Designing a nanobody against a Lucilia cuprina Kunitz-domain protein

The target is the BPTI/Kunitz inhibitor domain-containing protein from Lucilia cuprina: MKVIHIISLIVVLFATYSSGQRCLGGPVTSVCAGDPNIGQTGANCVARILWFYNTAIRQCRRMLYLGCGGNDNRWCSYIDCKLGCRRGRL

The starting nanobody, numbered sequentially along its chain, is: QVKLEESGGGLVQAGRSLRLSCAASEHPSSYNINGWFRQAPGKERESVAVIKYKGKILSYADSVKGRFTISRDNAKKTLYLQMNSLKPEDTAVYYCAAFPSILVDLISWGQGTQVTVSS

A model of the two together, with the target as the first chain:
């Protein structure tokens, strides 16, 4: 396998795993679909300002995520959300 | 937009206490959720404590549980953070925040108040 193909696979893998975010409260893999879900409170649940993709207006918006639960329409930053959802992919 | 003004910061010795206040320009019913956030140099702003208008506490950061208490006086339009048993790690600029709802397009922030905890 040529070095160019290995680099391309690595870039694709990083793009896929880039939604596995380094922030507290981020999901393993973020998605650009589903209604926002603020999650739930709990003993180890720390509230954070996270982003979600609003499919109706095709924009990334903020929410106060309660720290636990919810769905995978959660993004650690505006830039991550915007780049991950720039074509409204589902 | 509600305007927020923090006070009560300063230099304090480790193990001591401070009480932060945040005065709001509007009644809390127009911004359902308040919070204290903090930012140390070179770090991202982090949640410290979050409370609803009706007094339900939604969150404390793990590092402050048992030491910090968020409260509010709706008649005075004032949010409080009682900070006991302060540690050098608590050194940060503390910000008051107001949220119109959990799904937030606009967040109102105060200017911040510096808290410095010396060992």
């Amino acid at each position: 396998m040529k070095v160019i193909h290995i680099i391309s696979l690595i870039v694709v893998l990083f793009a896929t795993y880039s939604s596995g975010q380094r922030c507290l409260g981020g999901p393993v893999t973020s998605v650009c679909a589903g209604d926002p879900n603020i999650g739930q409170t709990g003993a180890n649940c720390v509230a954070r300002i996270l982003w979600f993709y609003n499919t109706a207006i095709r924009q990334c918006r903020r929410m106060l995520y309660l720290g636990c639960g919810g769905n995978d329409n959660r993004w650690c930053s505006y830039i991550d959300c915007k780049l991950g959802c720039r074509r409204g992919r589902l | 937009q509600v305007k927020l003004e923090e006070s009560g910061g300063g230099l304090v010795q480790a193990g001591r206490s401070l009480r932060l206040s945040c005065a709001a320009s509007e009644h809390p019913s127009s911004y359902n959720i308040n919070g204290w956030f903090r930012q140390a140099p070179g770090k991202e702003r982090e949640s410290v404590a979050v409370i609803k208008y009706k007094g339900k506490i939604l969150s404390y950061a793990d590092s402050v549980k048992g030491r910090f208490t968020i409260s509010r006086d709706n008649a005075k339009k004032t949010l409080y953070l009682q900070m006991n048993s302060l540690k050098p790690e608590d050194t940060a600029v503390y910000y008051c925040a107001a949220f119109p709802s959990i799904l937030v397009d606009l967040i109102s922030w105060g200017q911040g108040t510096q808290v410095t905890v010396s060992s």

Every structure and outcome here comes from a computational prediction, not from an experiment.

1. I102P outperforms the starting design in silico and becomes the current lead. Like the isoleucine, the CDR3 proline rests against target I38 and keeps a main-chain hydrogen bond with target L64. Its neighbors adjust: binder L103 reaches target I38 and binder D105 settles against target R62, while binder V104 loses its main-chain bond to R62. Proline restricts backbone rotation, so the gain may come from a loop already shaped to fit.

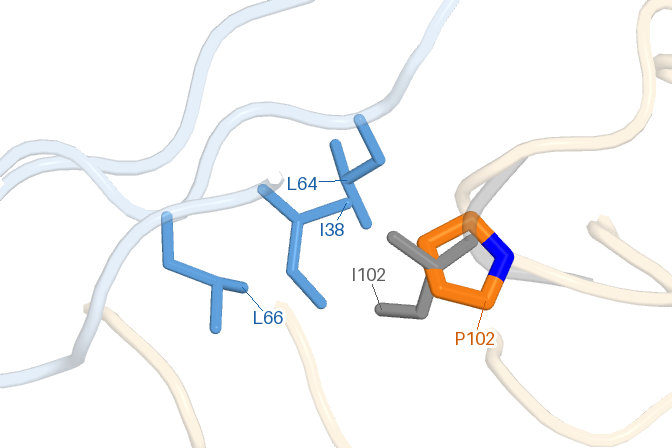
I102P beside target I38, L64 and L66, with the old side chain in gray, the new one in orange and the target's residues in blue. The close-ups each come from a single predicted structure, whose polar contacts are dashed; some don't hold up in repeat predictions, and the text doesn't count them.

2. L103K/I107Y ranks far lower than the current lead, and no reliable complex is predicted. Binder L103 sits in a nonpolar patch of target P36, I38 and M63, and binder I107 lies against target I49 and R62. A charge in that patch or a bulkier ring at 107 could each be responsible.

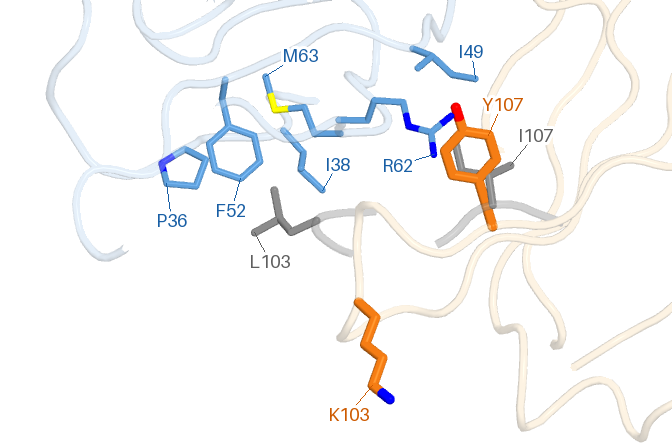
L103K/I107Y laid onto the earlier pose, near target P36, I38, I49, R62 and M63.

3. S59W/F99W/P102I underperforms heavily in silico, leaving the binding mode uncertain. In the current lead, binder S59 fits against target V46 and A47 and hydrogen bonds to the A47 backbone, while binder F99 covers target I49 and L64. Isoleucine at 102 was compatible with the starting complex, so I suspect crowding by one or both tryptophans.

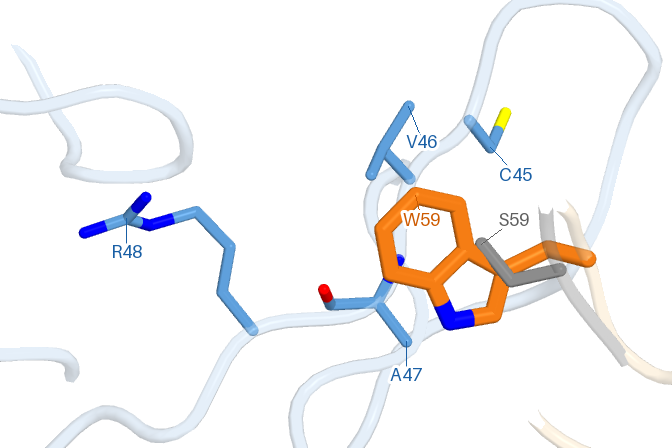
S59W laid onto the earlier pose, near target C45, V46, A47 and R48.

4. With L58V/L103M, computed binding goes down sharply and the nanobody has no convincing placement. Valine shortens the CDR2 side chain that meets target T41, and methionine puts a flexible, unbranched chain where leucine meets target P36, I38 and M63. Both substitutions stay hydrophobic, so shape probably matters at one of these sites at least.

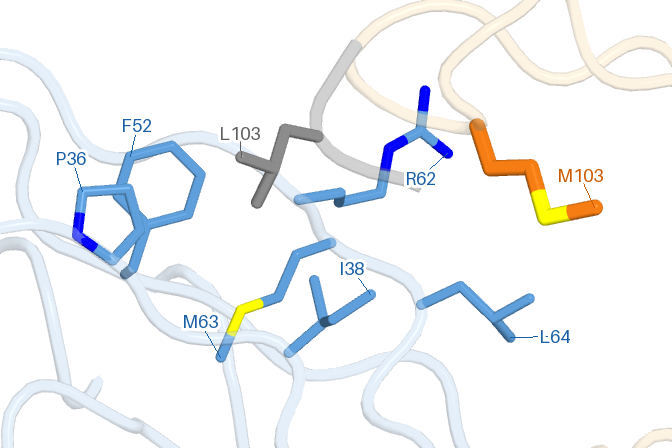
L103M laid onto the earlier pose, near target P36, I38, F52 and M63.

5. P102L/I107P is expected to be a much weaker binder, with no dependable docked structure. It removes the proline beside target I38 and introduces one where binder I107 contacts target I49 and R62. A proline at 107 reaches less far and may distort the end of CDR3, though the two effects cannot be separated.

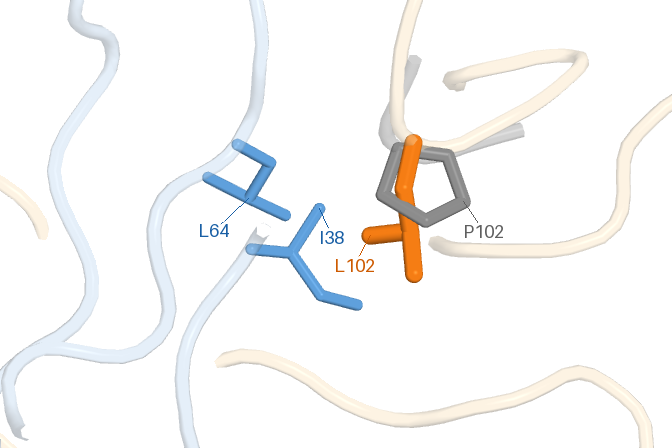
P102L beside target I38 and L64.

6. L103F comes out behind in the prediction. The ring keeps leucine's contacts with target P36, I38 and M63 and adds target F52. However, binder D105 loses its salt bridge and packing with target R62, and hydrogen bonds to that residue's backbone instead. In this arrangement of the loop, the extra aromatic contact apparently does not pay for the adjustment around it.

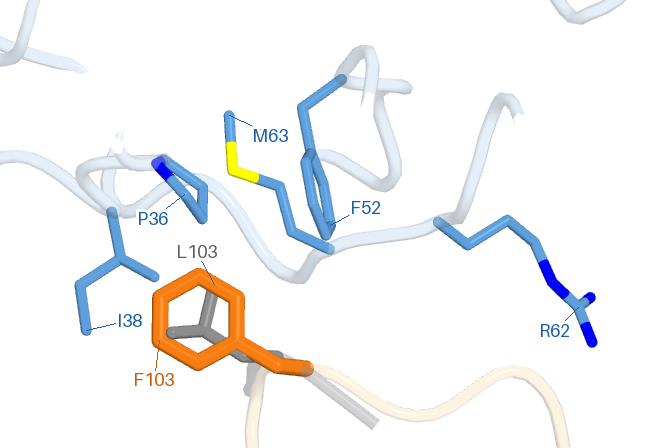
L103F among target P36, I38, F52, R62 and M63.

7. I33L/D105E/I107L ranks far lower and yields no trustworthy complex. Each substitution is conservative, but each alters a contact: binder I33 with target L64, binder D105 with target R61 and R62 (including the R62 salt bridge), and binder I107 with target I49 and R62. Preserving charge and hydrophobicity is not enough here, and no single substitution can be blamed.

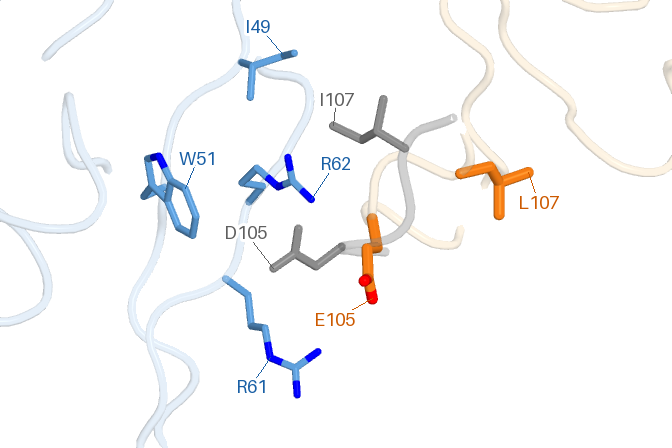
D105E/I107L laid onto the earlier pose, near target I49, W51, R61 and R62.

8. For L103F/D105T, computed binding goes down steeply and the pose becomes unreliable. L103F alone cost less, which points to an added penalty from D105T. Threonine has no negative charge to offer target R61 and R62, suggesting that an acid at binder position 105 matters.

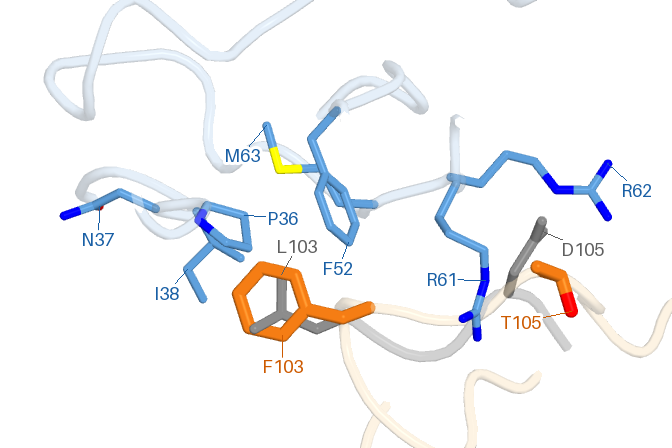
L103F/D105T near target P36, I38, F52, R61, R62 and M63.

9. V104G comes out ahead in the prediction and becomes the current lead. Valine only grazes target R62, whereas glycine forms a main-chain hydrogen bond with it. Binder L103 also gains target F52, and binder D105 trades its salt bridge and packing with R62 for a bond to the R62 backbone. Removing a side chain that contributed little probably frees the loop to lie along the target's strand.

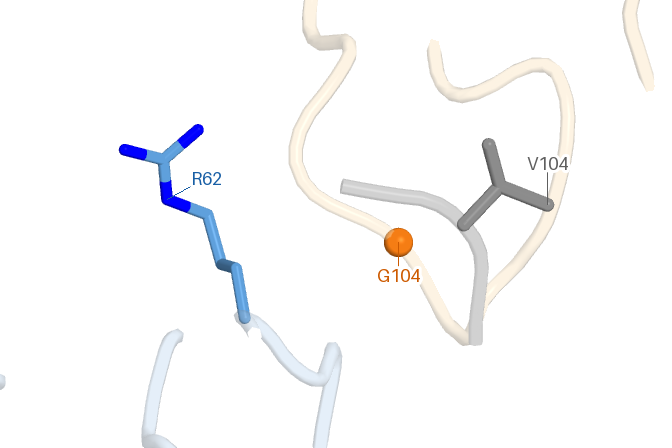
V104G beside target R62.

10. F99S/P102V/L103T underperforms the current lead by a wide margin in silico, with no well-defined complex. Serine removes the ring covering target I49 and L64, valine replaces the proline beside target I38, and threonine is smaller and more polar than the leucine facing target P36, I38, F52 and M63. The combined loss of nonpolar surface is a likely cause.

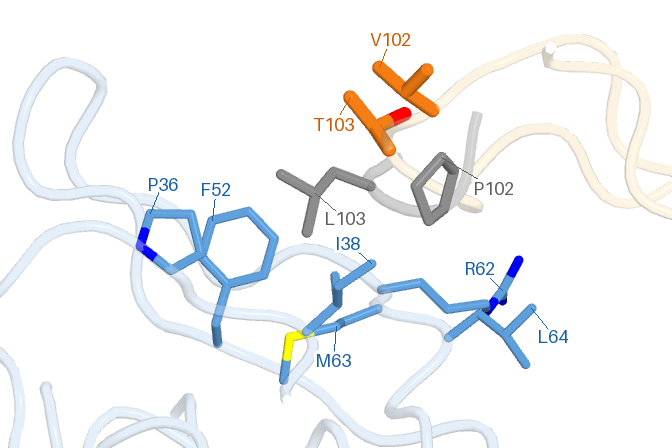
P102V/L103T laid onto the earlier pose, near target P36, I38, F52, M63 and L64.

11. L58T is expected to be a much weaker binder. Leucine rests on target T41, but the shorter threonine makes no lasting target contact. Next door, binder S59 slips off the side chains of target V46 and A47, though it gains a hydrogen bond to the backbone of target C45. CDR2 seems to need leucine's reach, which the valine in design 4 also lacks.

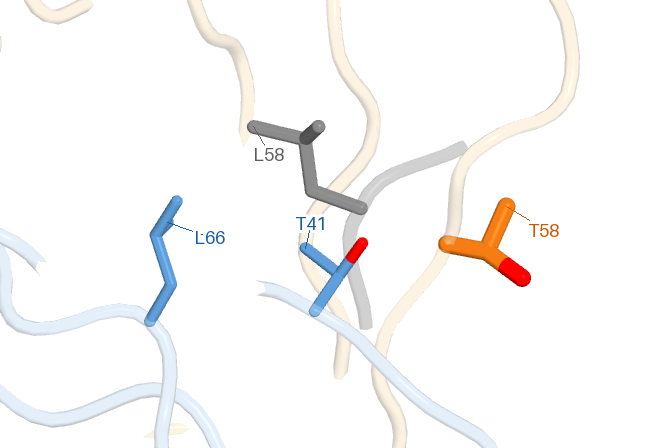
L58T near target T41 and L66.

12. I33L ranks lower. Isoleucine in CDR1 sits against target L64, while leucine only brushes it. The two are isomers, so the likely difference is where the side chain branches and how well that shape meets L64.

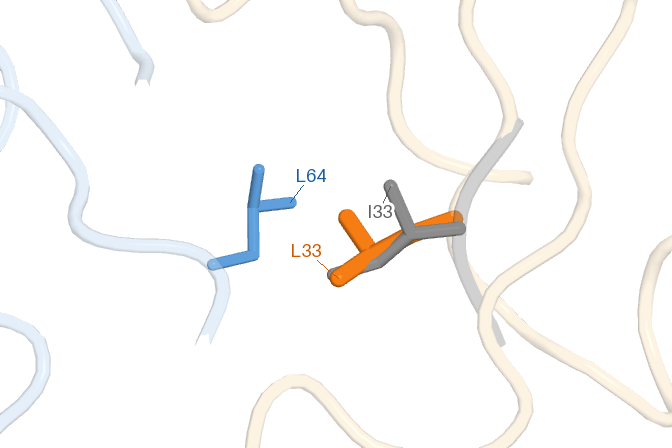
I33L beside target L64.

13. Y53H leaves computed binding about the same, and the current lead keeps its tyrosine. Neither side chain at this CDR2 position makes a persistent contact with the target, which fits the lack of effect.

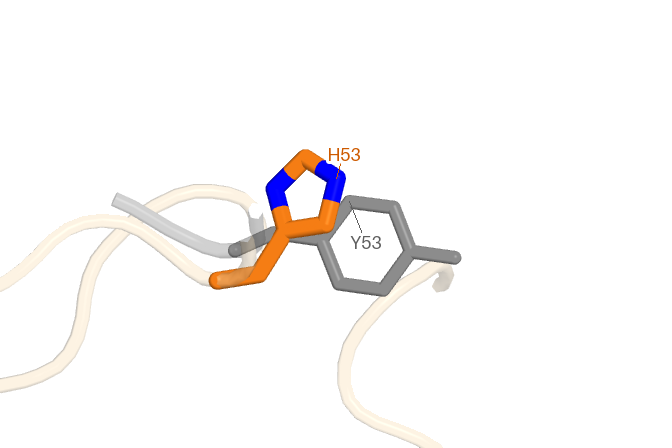
Y53H, with no target residue close enough to be drawn.

14. L103K falls far behind in the prediction, and the nanobody no longer docks reliably. This isolates one substitution from design 2, now in the G104 background. Lysine would bring a charge into the patch of target P36, I38, F52 and M63, close to the positive target R62. The cost of shedding its water there probably explains the loss.

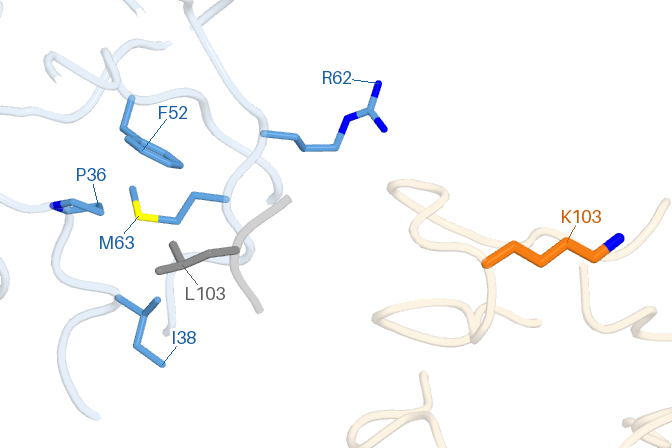
L103K laid onto the earlier pose, near target P36, I38, F52, R62 and M63.

15. With G104P, computed binding goes down sharply and no credible pose emerges. Binder G104 pairs its backbone with target R62. Proline has no amide hydrogen to donate and little torsional freedom, and either could prevent that pairing.

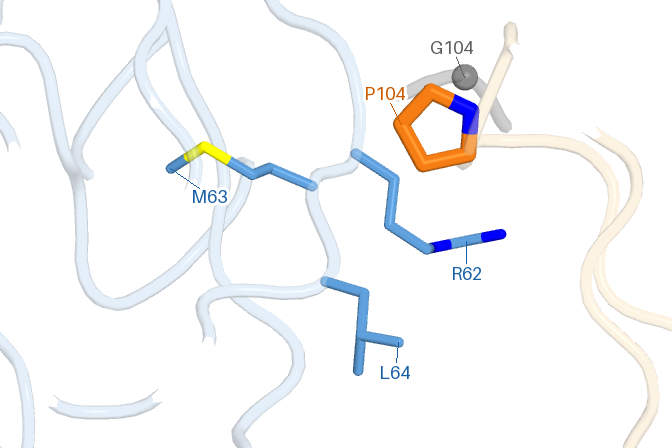
G104P laid onto the earlier pose, near target R62, M63 and L64.

16. P100D/D105E far outperforms the current lead in silico and takes its place. Binder position 100 has no stable target contact before or after. Binder E105 keeps the salt bridge with target R61 and adds contact with target F52, giving up the aspartate's hydrogen bonds with target R62. The pose also shifts: binder V50 meets target L64, binder L58 moves its side chain from target T41 to L66, and binder S47 touches target A47 instead of hydrogen bonding to it. Binder S59 leaves target V46, and binder P102 disengages. Glutamate's longer reach, a backbone freed of proline, or both may allow this new seating.

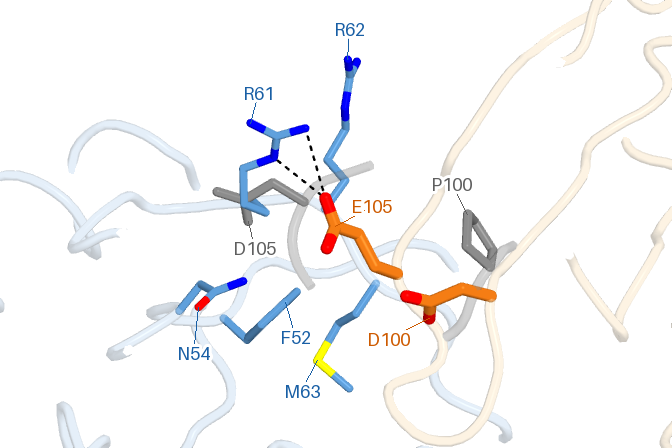
P100D/D105E with the old binder laid onto the new pose, near target F52, N54, R61, R62 and M63.

17. K52D/P102K/L103F is expected to be a stronger binder and becomes the current lead. Binder positions 52 and 102 make no sustained target contact with either residue. Binder F103 keeps leucine's contacts in the shifted pose, target D35 and P36, and adds target F52. The ring is a plausible contributor, but it is not isolated here, and it lowered the ranking in design 6. Its value may depend on how the loop is seated.

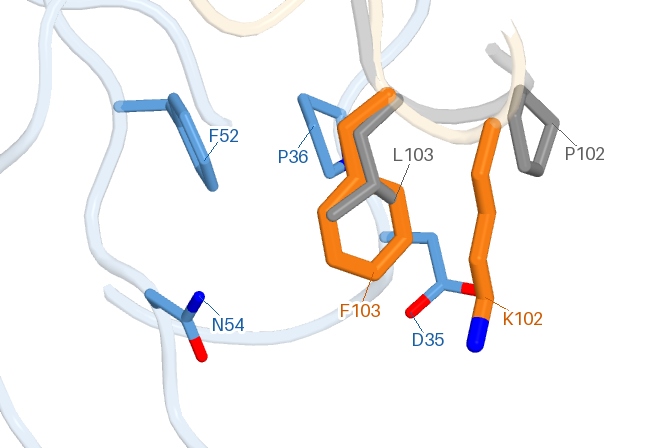
P102K/L103F near target D35, P36, F52 and N54.

18. S59V ranks about level with the current lead and is not carried forward. Serine now only skims target T41, A47 and L66. Valine makes firmer contact with A47, and binder S47 regains its hydrogen bond to the A47 backbone, but these additions bring no clear predicted benefit.

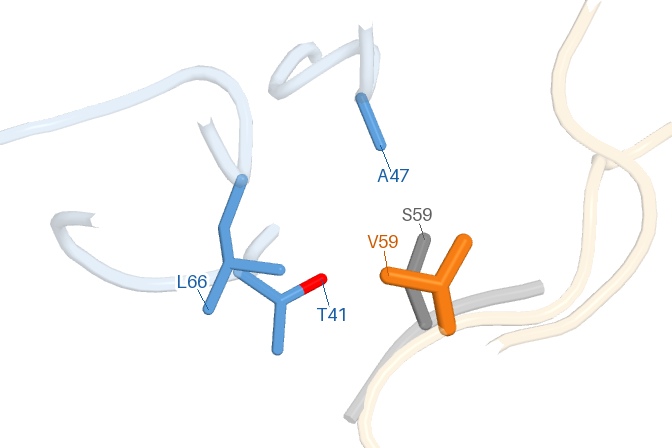
S59V near target T41, A47 and L66.

19. F99A/G104Y comes out far behind in the prediction. Alanine loses the ring's contacts with target I49 and L64. Binder Y104 keeps the main-chain bond that glycine makes in this pose, now with target L64, and adds contact with target I38. Binder F37 reaches target L64 and binder L106 reaches target I49, while binder L58 loses its backbone bond to target T41. I suspect mainly the missing F99 ring, though the tyrosine may also cost something.

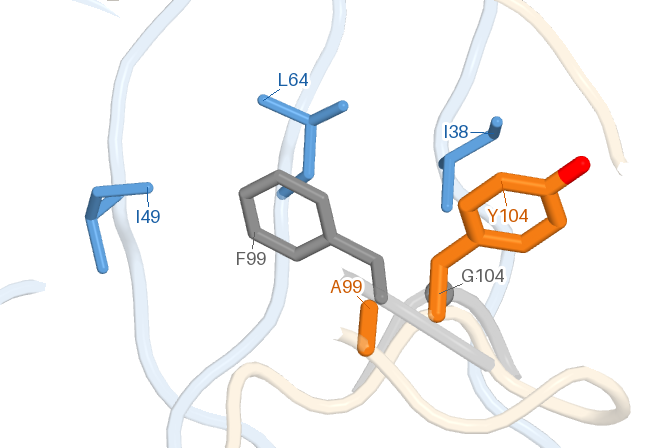
F99A/G104Y near target I38, I49 and L64.

The best design overall is design 17, which differs from the start by K52D/P100D/I102K/L103F/V104G/D105E. It ranks far higher than the starting nanobody, and its interface is predicted with confidence.

Its sequence is: QVKLEESGGGLVQAGRSLRLSCAASEHPSSYNINGWFRQAPGKERESVAVIDYKGKILSYADSVKGRFTISRDNAKKTLYLQMNSLKPEDTAVYYCAAFDSKFGELISWGQGTQVTVSS

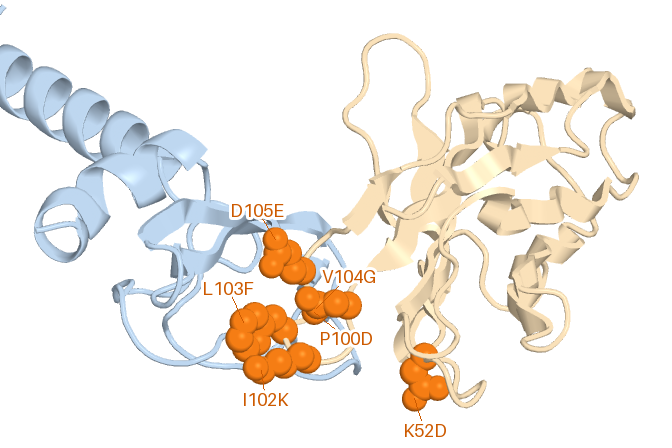
The final complex, with the target in pale blue, the binder in pale orange and the side chains that differ from the start as orange spheres.

The predictions favor a binder that covers this target's exposed hydrophobic residues and pairs its backbone with the strand from R62 to L64. Binder F37, F99 and W109 cover target I49 with aromatic rings, F99 and V50 cover target L64, and binder S47 touches target A47. Binder G104 and L106 make the main-chain bonds, to target L64 and R62 respectively, and glycine is the best residue tried at 104.

Around that core, binder position 105 is best served by an acid, with glutamate in the final pose reaching target R61 and F52. Position 103 needs a sizeable nonpolar side chain, leucine in the earlier pose or phenylalanine against target D35, P36 and F52 in the final one. Position 58 favors leucine, which lies on target L66 while its backbone bonds to target T41.

The predictions argue against lysine at binder position 103, proline at 104, a shorter side chain at 58 and leucine at 33. Every design that replaces F99 or I107 also ranks far lower, although always with other substitutions present. Histidine at 53 and valine at 59 make little computed difference.